# Substitutions in a minibinder against a DUF6883 domain-containing protein

The target is a DUF6883 domain-containing protein from unclassified Stygiobacter.

Target sequence: MRIPNSDSAFISKNKISDYLFSLSHPIGRHKASFFLKYGFDSSSVEFMIDQLKSLISDNDFVEKLENNFGTKYVITGFVNSPTGNEIELVTVWFVEKGEDMPYFVTAYPKRK

Starting binder sequence: DEEERRERERRSRQFMGMIQFLREDFEEAREEGELSEEAIEEIAMELEDVVLMFGGFTPEERAIVQAFRRRIASQ

Folding the sequences together gives this model.
């Protein structure tokens, strides 16, 4: 099944640019190295947001967990890179209890 | 401003929710004897992802993260 309300999902532009695509962030730079290798940078933030929204619209979630704060969804799928590659990502989303909008948490490459 | 306060509270609840999932995953793996070195590294990386995306703003949230870091490191 799909994550509910995928069309209204929220992805913070600043989190994409400052965390996923920035080599200057002391914690996130290893993750940024992967995305930069495939041509993502600060000019592709909106492209990445569009790719992530398509990913969760087009793929069933592979995990759904609930706790007192809300629901975690894990969705694996492919995004297109600016260099024309297909990259398989694991994406994590959170829906707060009593709310409808999924919030983007993180994404990382799927391992073999 | 009240809108800014509401957003910080939302972020805090999202942080707490994600931390709780990660803590449960860690403790379940520990109880089942499935905490390999790779699993410990993955959980530590996931903790830092959650901290980066949501948390680290209040002294309470910082203390929760520090306690979990120590618990992971003690394995």
């Amino acid at each position: 099944m799909r994550i509910p309300n995928s069309d209204s999902a929220f992805i913070s532009k600043n989190k994409i640019s400052d965390y996923l695509f920035s080599l200057s962030h002391p914690i996130g730079r290893h993750k940024a190295s992967f995305f930069l290798k495939y041509g993502f940078d600060s000019s592709s933030v909106e492209f990445m947001i569009d790719q992530l929204k398509s990913l969760i619209s087009d793929n069933d979630f592979v995990e759904k967990l609930e706790n007192n704060f809300g629901t975690k969804y894990v969705i694996t799928g492919f995004v297109n890179s600016p260099t024309g590659n297909e990259i398989e990502l694991v994406t994590v989303w959170f829906v707060e209890k009593g709310e409808d909008m999924p919030y983007f948490v993180t994404a990382y490459p799927k391992r073999k | 401003d009240e809108e800014e306060r509401r957003e910080r509270e939302r972020r805090s609840r999202q942080f707490m929710g994600m931390i709780q999932f990660l803590r449960e995953d860690f403790e379940e793996a520990r109880e089942e004897g499935e905490l390999s070195e790779e699993a410990i590294e993955e959980i530590a990386m996931e903790l830092e992802d959650v901290v980066l995306m949501f948390g680290g703003f209040t002294p309470e949230e910082r203390a929760i993260v520090q306690a979990f870091r120590r618990r992971i490191a003690s394995q």

All structures and binding outcomes described here are computed predictions rather than measurements.

## Round 1

Carrying histidine in place of Gln14 and alanine in place of Met53, the binder is predicted to bind more strongly than the starting design. In helix 1, His14 keeps glutamine's contacts with target Phe94 and Tyr103 and adds a hydrogen bond to target Glu96. In helix 2, Ala53 gives up most of methionine's packing around target Lys15, Tyr19 and Val105. The new bond may outweigh that loss, although neither substitution is tested alone. This variant becomes the current lead.

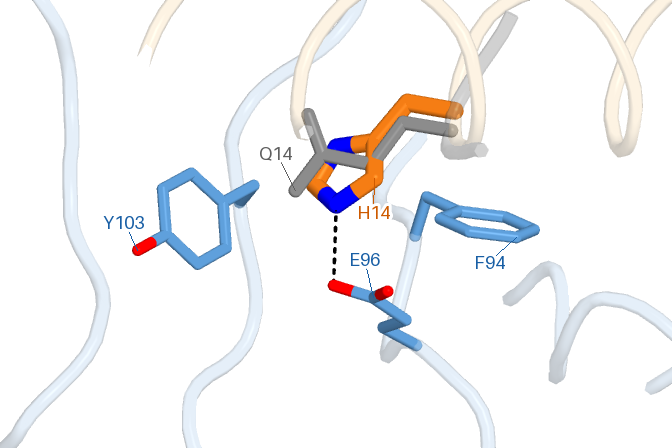
Histidine (orange) in place of binder Gln14 (gray), with target Phe94, Glu96 and Tyr103 (blue). Throughout, dashed lines are the polar contacts of just the one model drawn; some don't hold up in repeat predictions, and the text doesn't count them.

## Round 2

In terms of predicted binding, asparagine in place of Phe21 and leucine in place of Asp49 make the binder far inferior to the current lead. Phe21, in helix 1, lies against a target patch including Leu65, Lys72 and Phe94. Asp49, in helix 2, hydrogen-bonds to target Tyr19 and forms a salt bridge with target Lys31. The variant cannot be placed reliably, suggesting that the ring, the charge or both anchor the binder.

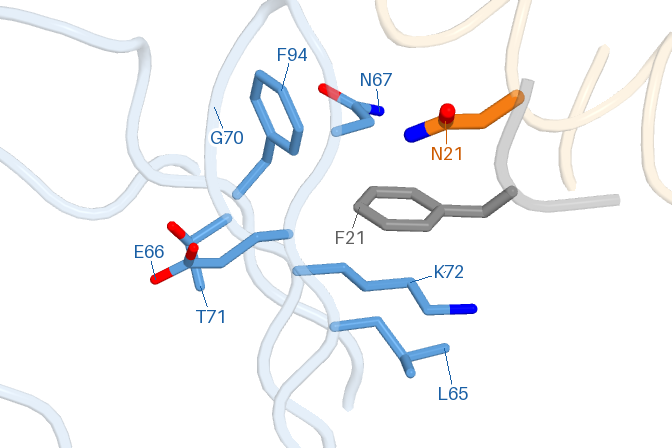
Asparagine in place of binder Phe21, with target residues including Leu65, Lys72 and Phe94.

## Round 3

With arginine in place of both His14 and Gly17, the binder is expected to bind much less tightly than the current lead. Both helix 1 arginines form salt bridges with target Glu96, but Gly17's backbone hydrogen bond to target Asn67 disappears, as does packing on target Phe69 by binder Met16. The added bulk may keep the helix from seating closely.

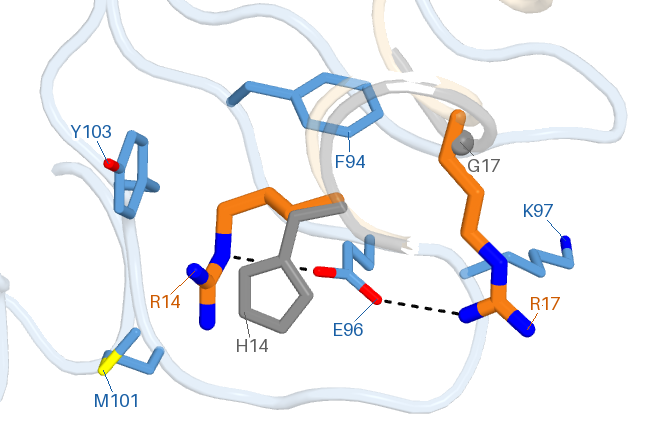
Arginines in place of binder His14 and Gly17 near target Phe94, Glu96 and Tyr103, with the old binder laid onto the new pose.

## Round 4

Glycine in place of Leu52 improves predicted binding relative to the current lead. The leucine, in helix 2, rests on target Tyr19 and His25, which glycine only grazes. Binder Val51 now packs against target Ile27, while binder Asp49 loses its hydrogen bond to target Tyr19. Removing the side chain plausibly lets the helix settle better. The substitution is carried forward.

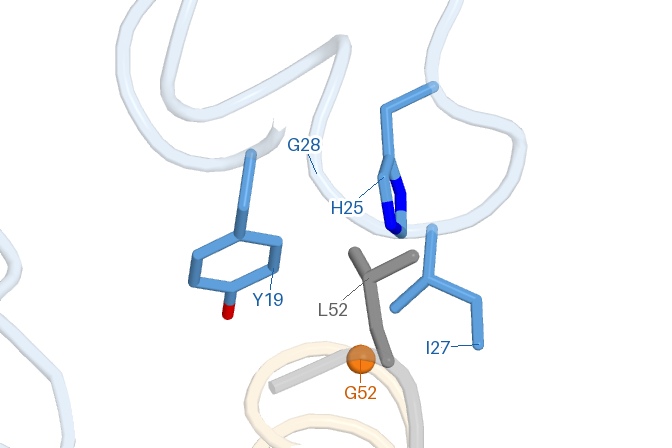
Glycine in place of binder Leu52, with target Tyr19, His25, Ile27 and Gly28.

## Round 5

The computed effect of glutamine in place of Met45 and leucine in place of Glu48 is about neutral for binding. Both sit in helix 2, apparently at the interface margin: before and after, position 45 has no persistent target partner and position 48 only brushes target Ile27. The current lead is unchanged.

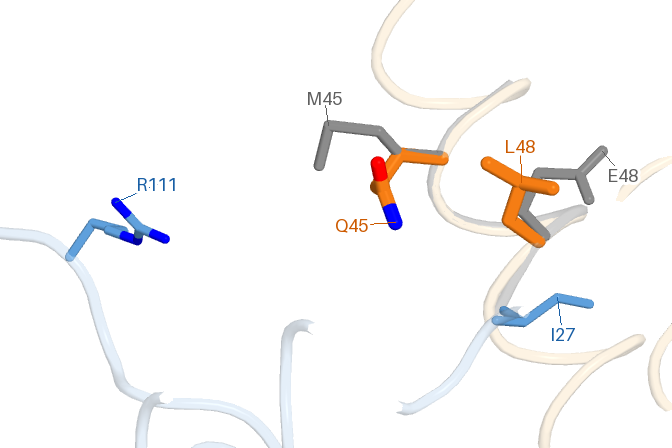
Glutamine in place of binder Met45 and leucine in place of Glu48, with target Ile27 and Arg111.

## Round 6

Glutamine in place of Arg10, with isoleucine in place of Met16, is predicted to destabilize binding relative to the current lead. Both helix 1 positions keep their partners, target Tyr103 and Phe69 respectively. Binder Arg13 gains packing against target Glu96, while binder Ala53 loses target Val105. These contacts do not clearly explain the decline.

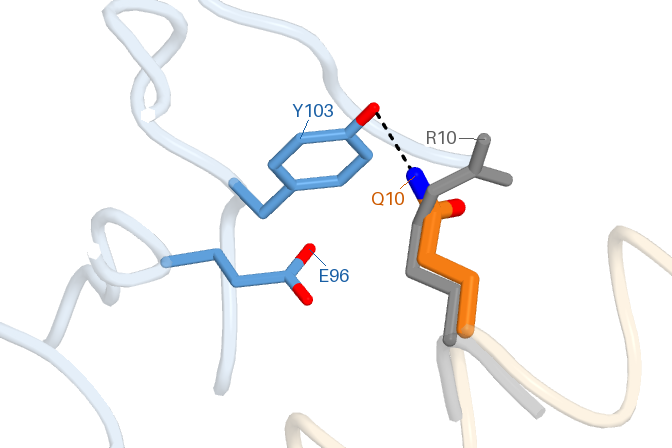
Glutamine in place of binder Arg10, with target Glu96 and Tyr103.

## Round 7

Carrying arginine in place of Met45, the binder is predicted to bind much like the current lead, which is retained. Methionine makes no lasting target contact, whereas arginine brings a positive charge near target Arg111. Any repulsion seems small, perhaps because both side chains are flexible.

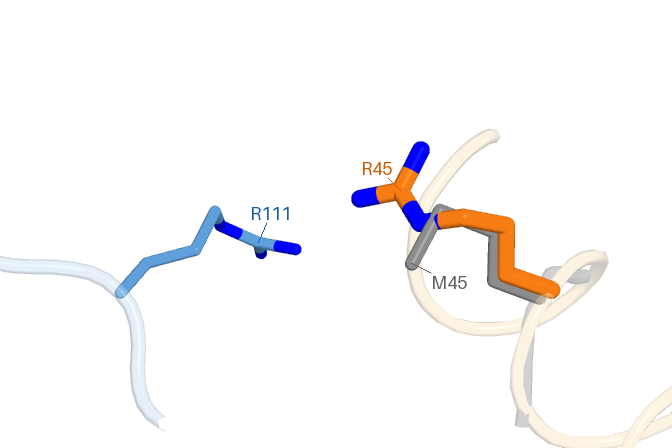
Arginine in place of binder Met45, with target Arg111.

## Round 8

In modelled binding, tyrosine in place of Phe54 and leucine in place of Ile72 make the binder superior to the current lead. Either ring at loop position 54 lies against target Val105, and position 72, in helix 3, has no steady target partner in either form. The contacts leave the gain unexplained. Both substitutions are kept.

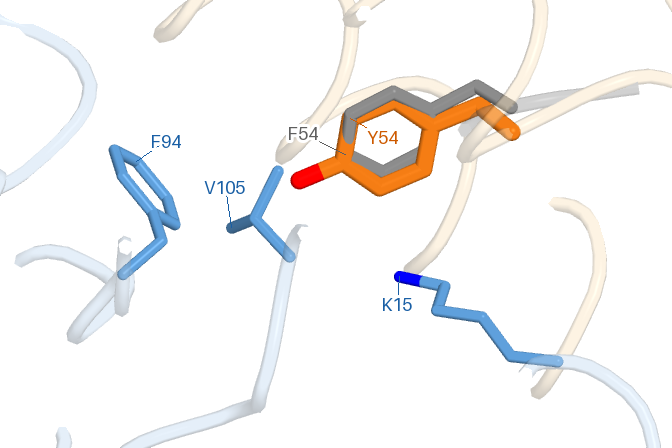
Tyrosine in place of binder Phe54, with target Lys15, Phe94 and Val105.

## Round 9

With isoleucine in place of Met16 and phenylalanine in place of Gly52, the binder is expected to bind far less tightly than the current lead. Ile16 still meets target Phe69. Phe52 adds packing against target Tyr19, His25 and Gly28, but binder Val51 loses target Ile27. Crowding at position 52 would fit round 4, although isoleucine may also contribute.

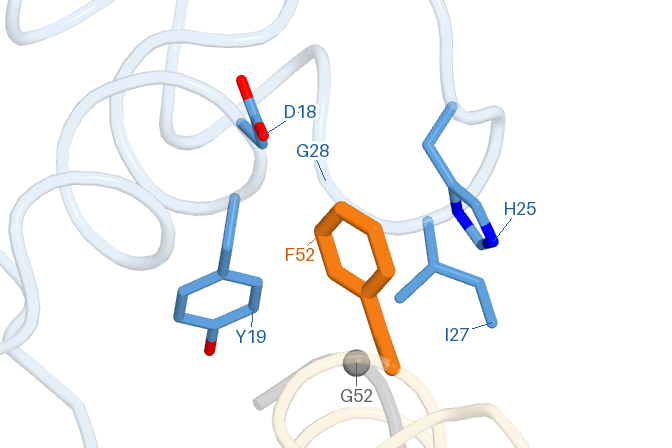
Phenylalanine in place of binder Gly52, with target residues including Tyr19, His25 and Ile27.

## Round 10

Proline in place of Glu24, with arginine in place of Met45, greatly reduces predicted binding relative to the current lead. Position 24 loses its light contact with target Asn67, binder Phe21 parts from target Phe94, and binder Arg45 again approaches target Arg111. Since that arginine alone is neutral in round 7, proline is the likelier cause: lacking a backbone amide hydrogen, it may distort helix 1.

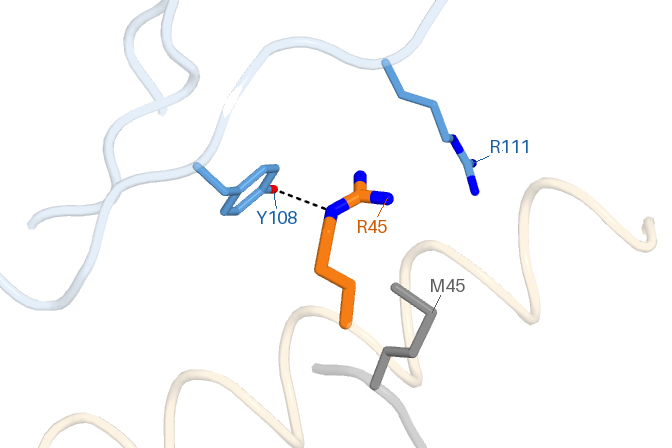
Arginine in place of binder Met45, with target Tyr108 and Arg111.

## Round 11

Against the current lead, the computed effect of aspartate in place of Glu24 and leucine in place of Gly52 is unfavorable for binding. The shorter Asp24 no longer brushes target Asn67. Leu52 covers target Tyr19, His25, Ile27 and Gly28, while binder Val51 again loses target Ile27. This reverses round 4 and suggests that bulk here is costly, though aspartate may share responsibility.

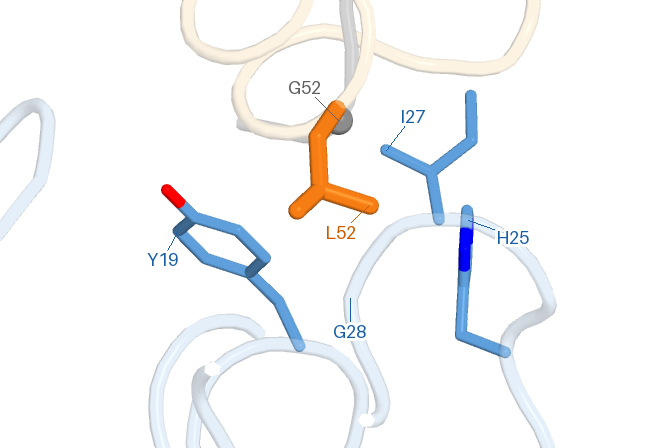
Leucine in place of binder Gly52, with target Tyr19, His25, Ile27 and Gly28.

## Round 12

Methionine in place of both Arg10 and His14 is predicted to be strongly destabilizing for binding compared with the current lead. Both methionines find nonpolar contacts around target Tyr103, but the hydrogen bonds from Arg10 to that tyrosine and from His14 to target Glu96 vanish. Binder Val51 and Tyr54 also lose their packing. Hydrophobic contact appears to be a poor replacement for these polar bonds.

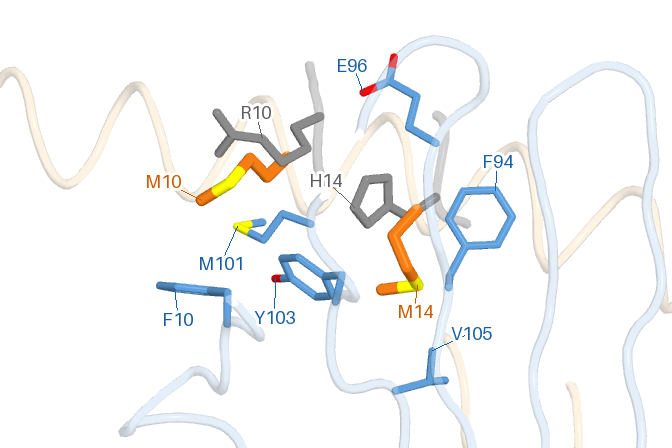
Methionines in place of binder Arg10 and His14, with target residues including Phe94, Glu96 and Tyr103.

## Round 13

Carrying lysine in place of Gly17 and aspartate in place of Glu48, the binder is predicted to be far weaker than the current lead. Asp48 stays marginal. Lys17 reaches target Phe69 and Glu96, but glycine's backbone bond to target Asn67 is lost and the binder shifts, detaching its Arg10 and Met16 from their partners. As in round 3, a long side chain at position 17 seems not to fit.

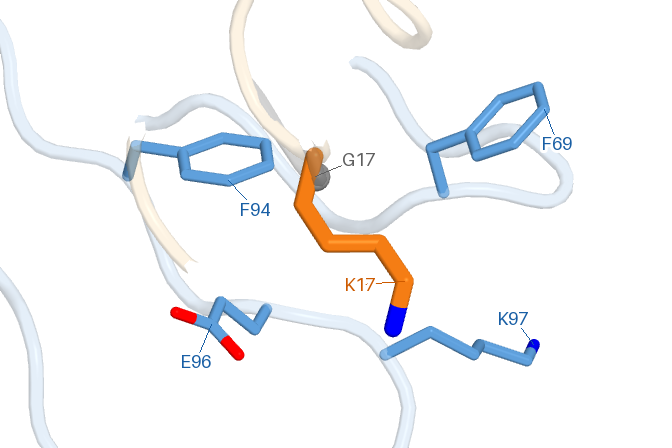
Lysine in place of binder Gly17 near target Phe69 and Glu96, with the old binder laid onto the new pose.

## Round 14

In terms of expected binding, lysine in place of Phe21 and serine in place of Asp49 leave the binder far inferior to the current lead. No dependable binding arrangement emerges. Lysine probably cannot replace the ring against target Leu65 and Phe94, and serine cannot form the salt bridge to target Lys31. As in round 2, the two effects are not separated.

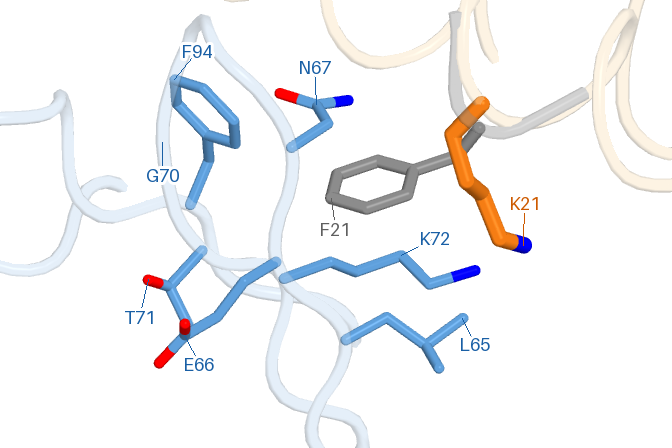
Lysine in place of binder Phe21 near target Leu65, Lys72 and Phe94, with the variant laid onto the earlier pose.

## Round 15

With alanine in place of Glu48 and serine in place of Tyr54, the binder is expected to bind much less tightly than the current lead. Position 48 remains peripheral, while binder positions 53 and 54 both lose target Val105. Because position 48 tolerates leucine in round 5, the missing ring is the more plausible cause.

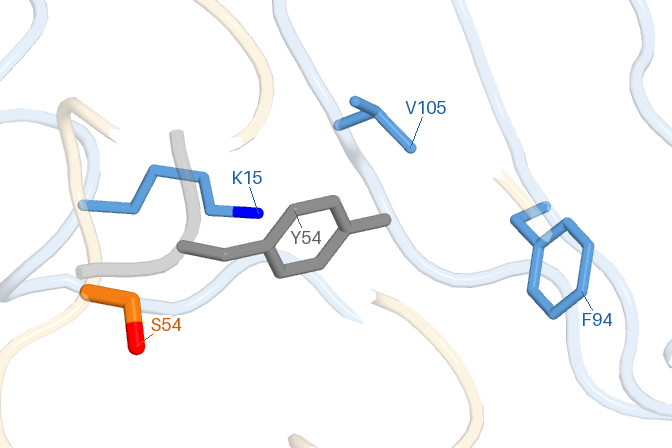
Serine in place of binder Tyr54, with target Lys15, Phe94 and Val105.

## Round 16

Serine in place of Gly55, with proline in place of Thr58, improves predicted binding over the current lead. Neither loop position steadily touches the target before or after, and binder Ala53 loses contact with target Tyr19, so contacts do not explain the gain. Replacing glycine and adding proline may stiffen the loop. Both substitutions are kept.

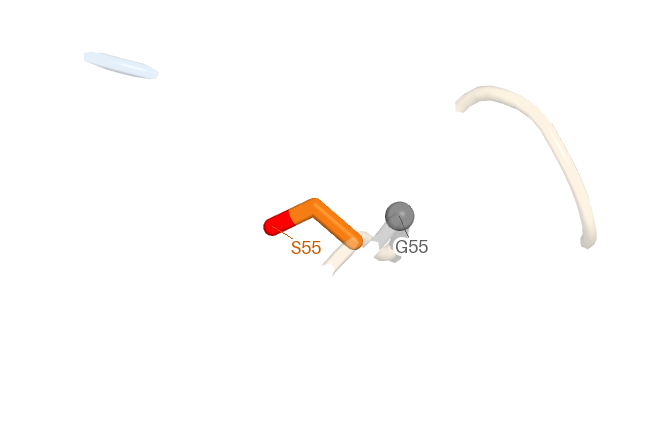
Serine in place of binder Gly55, with no target residue close enough to be drawn.

## The resulting design and what the target favors

The round 16 variant is the best overall, with predicted binding far better than that of the starting design. It carries His14, Gly52, Ala53, Tyr54, Ser55, Pro58 and Leu72.

Final binder sequence: DEEERRERERRSRHFMGMIQFLREDFEEAREEGELSEEAIEEIAMELEDVVGAYSGFPPEERAIVQAFRRRLASQ

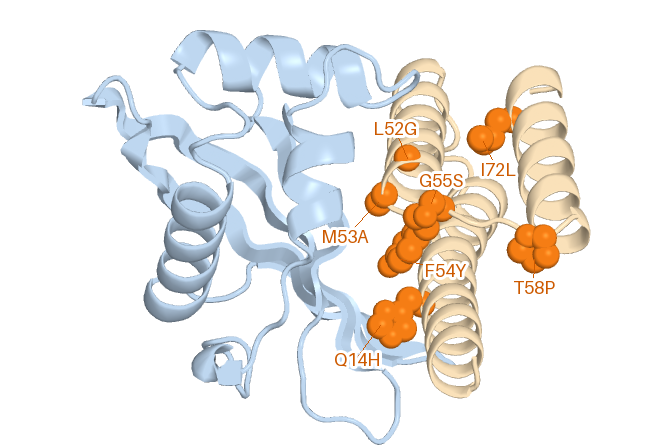
The final complex, with the target pale blue, the binder pale orange and side chains that differ from the start as orange spheres.

In binder helix 1, the predictions favor hydrogen-bonding side chains at positions 10 and 14, facing target Tyr103 and Glu96, glycine at 17 beside target Asn67, and an aromatic ring at 21 against target Leu65, Lys72 and Phe94. Binder Met16 and Met18 add nonpolar packing. Further along, they favor aspartate at 49 for target Lys31, glycine at 52 with Val51 against target Ile27, and an aromatic residue at 54 on target Val105, possibly supported by a stiffer loop. Binder positions 45 and 48 appear tolerant.

The predictions disfavor bulk at binder positions 17 and 52, even when it adds contacts, as well as proline at 24 and nonpolar replacements at 10 and 14. Most of these preferences are inferred from paired substitutions; the preference for glycine over leucine at 52 is tested alone.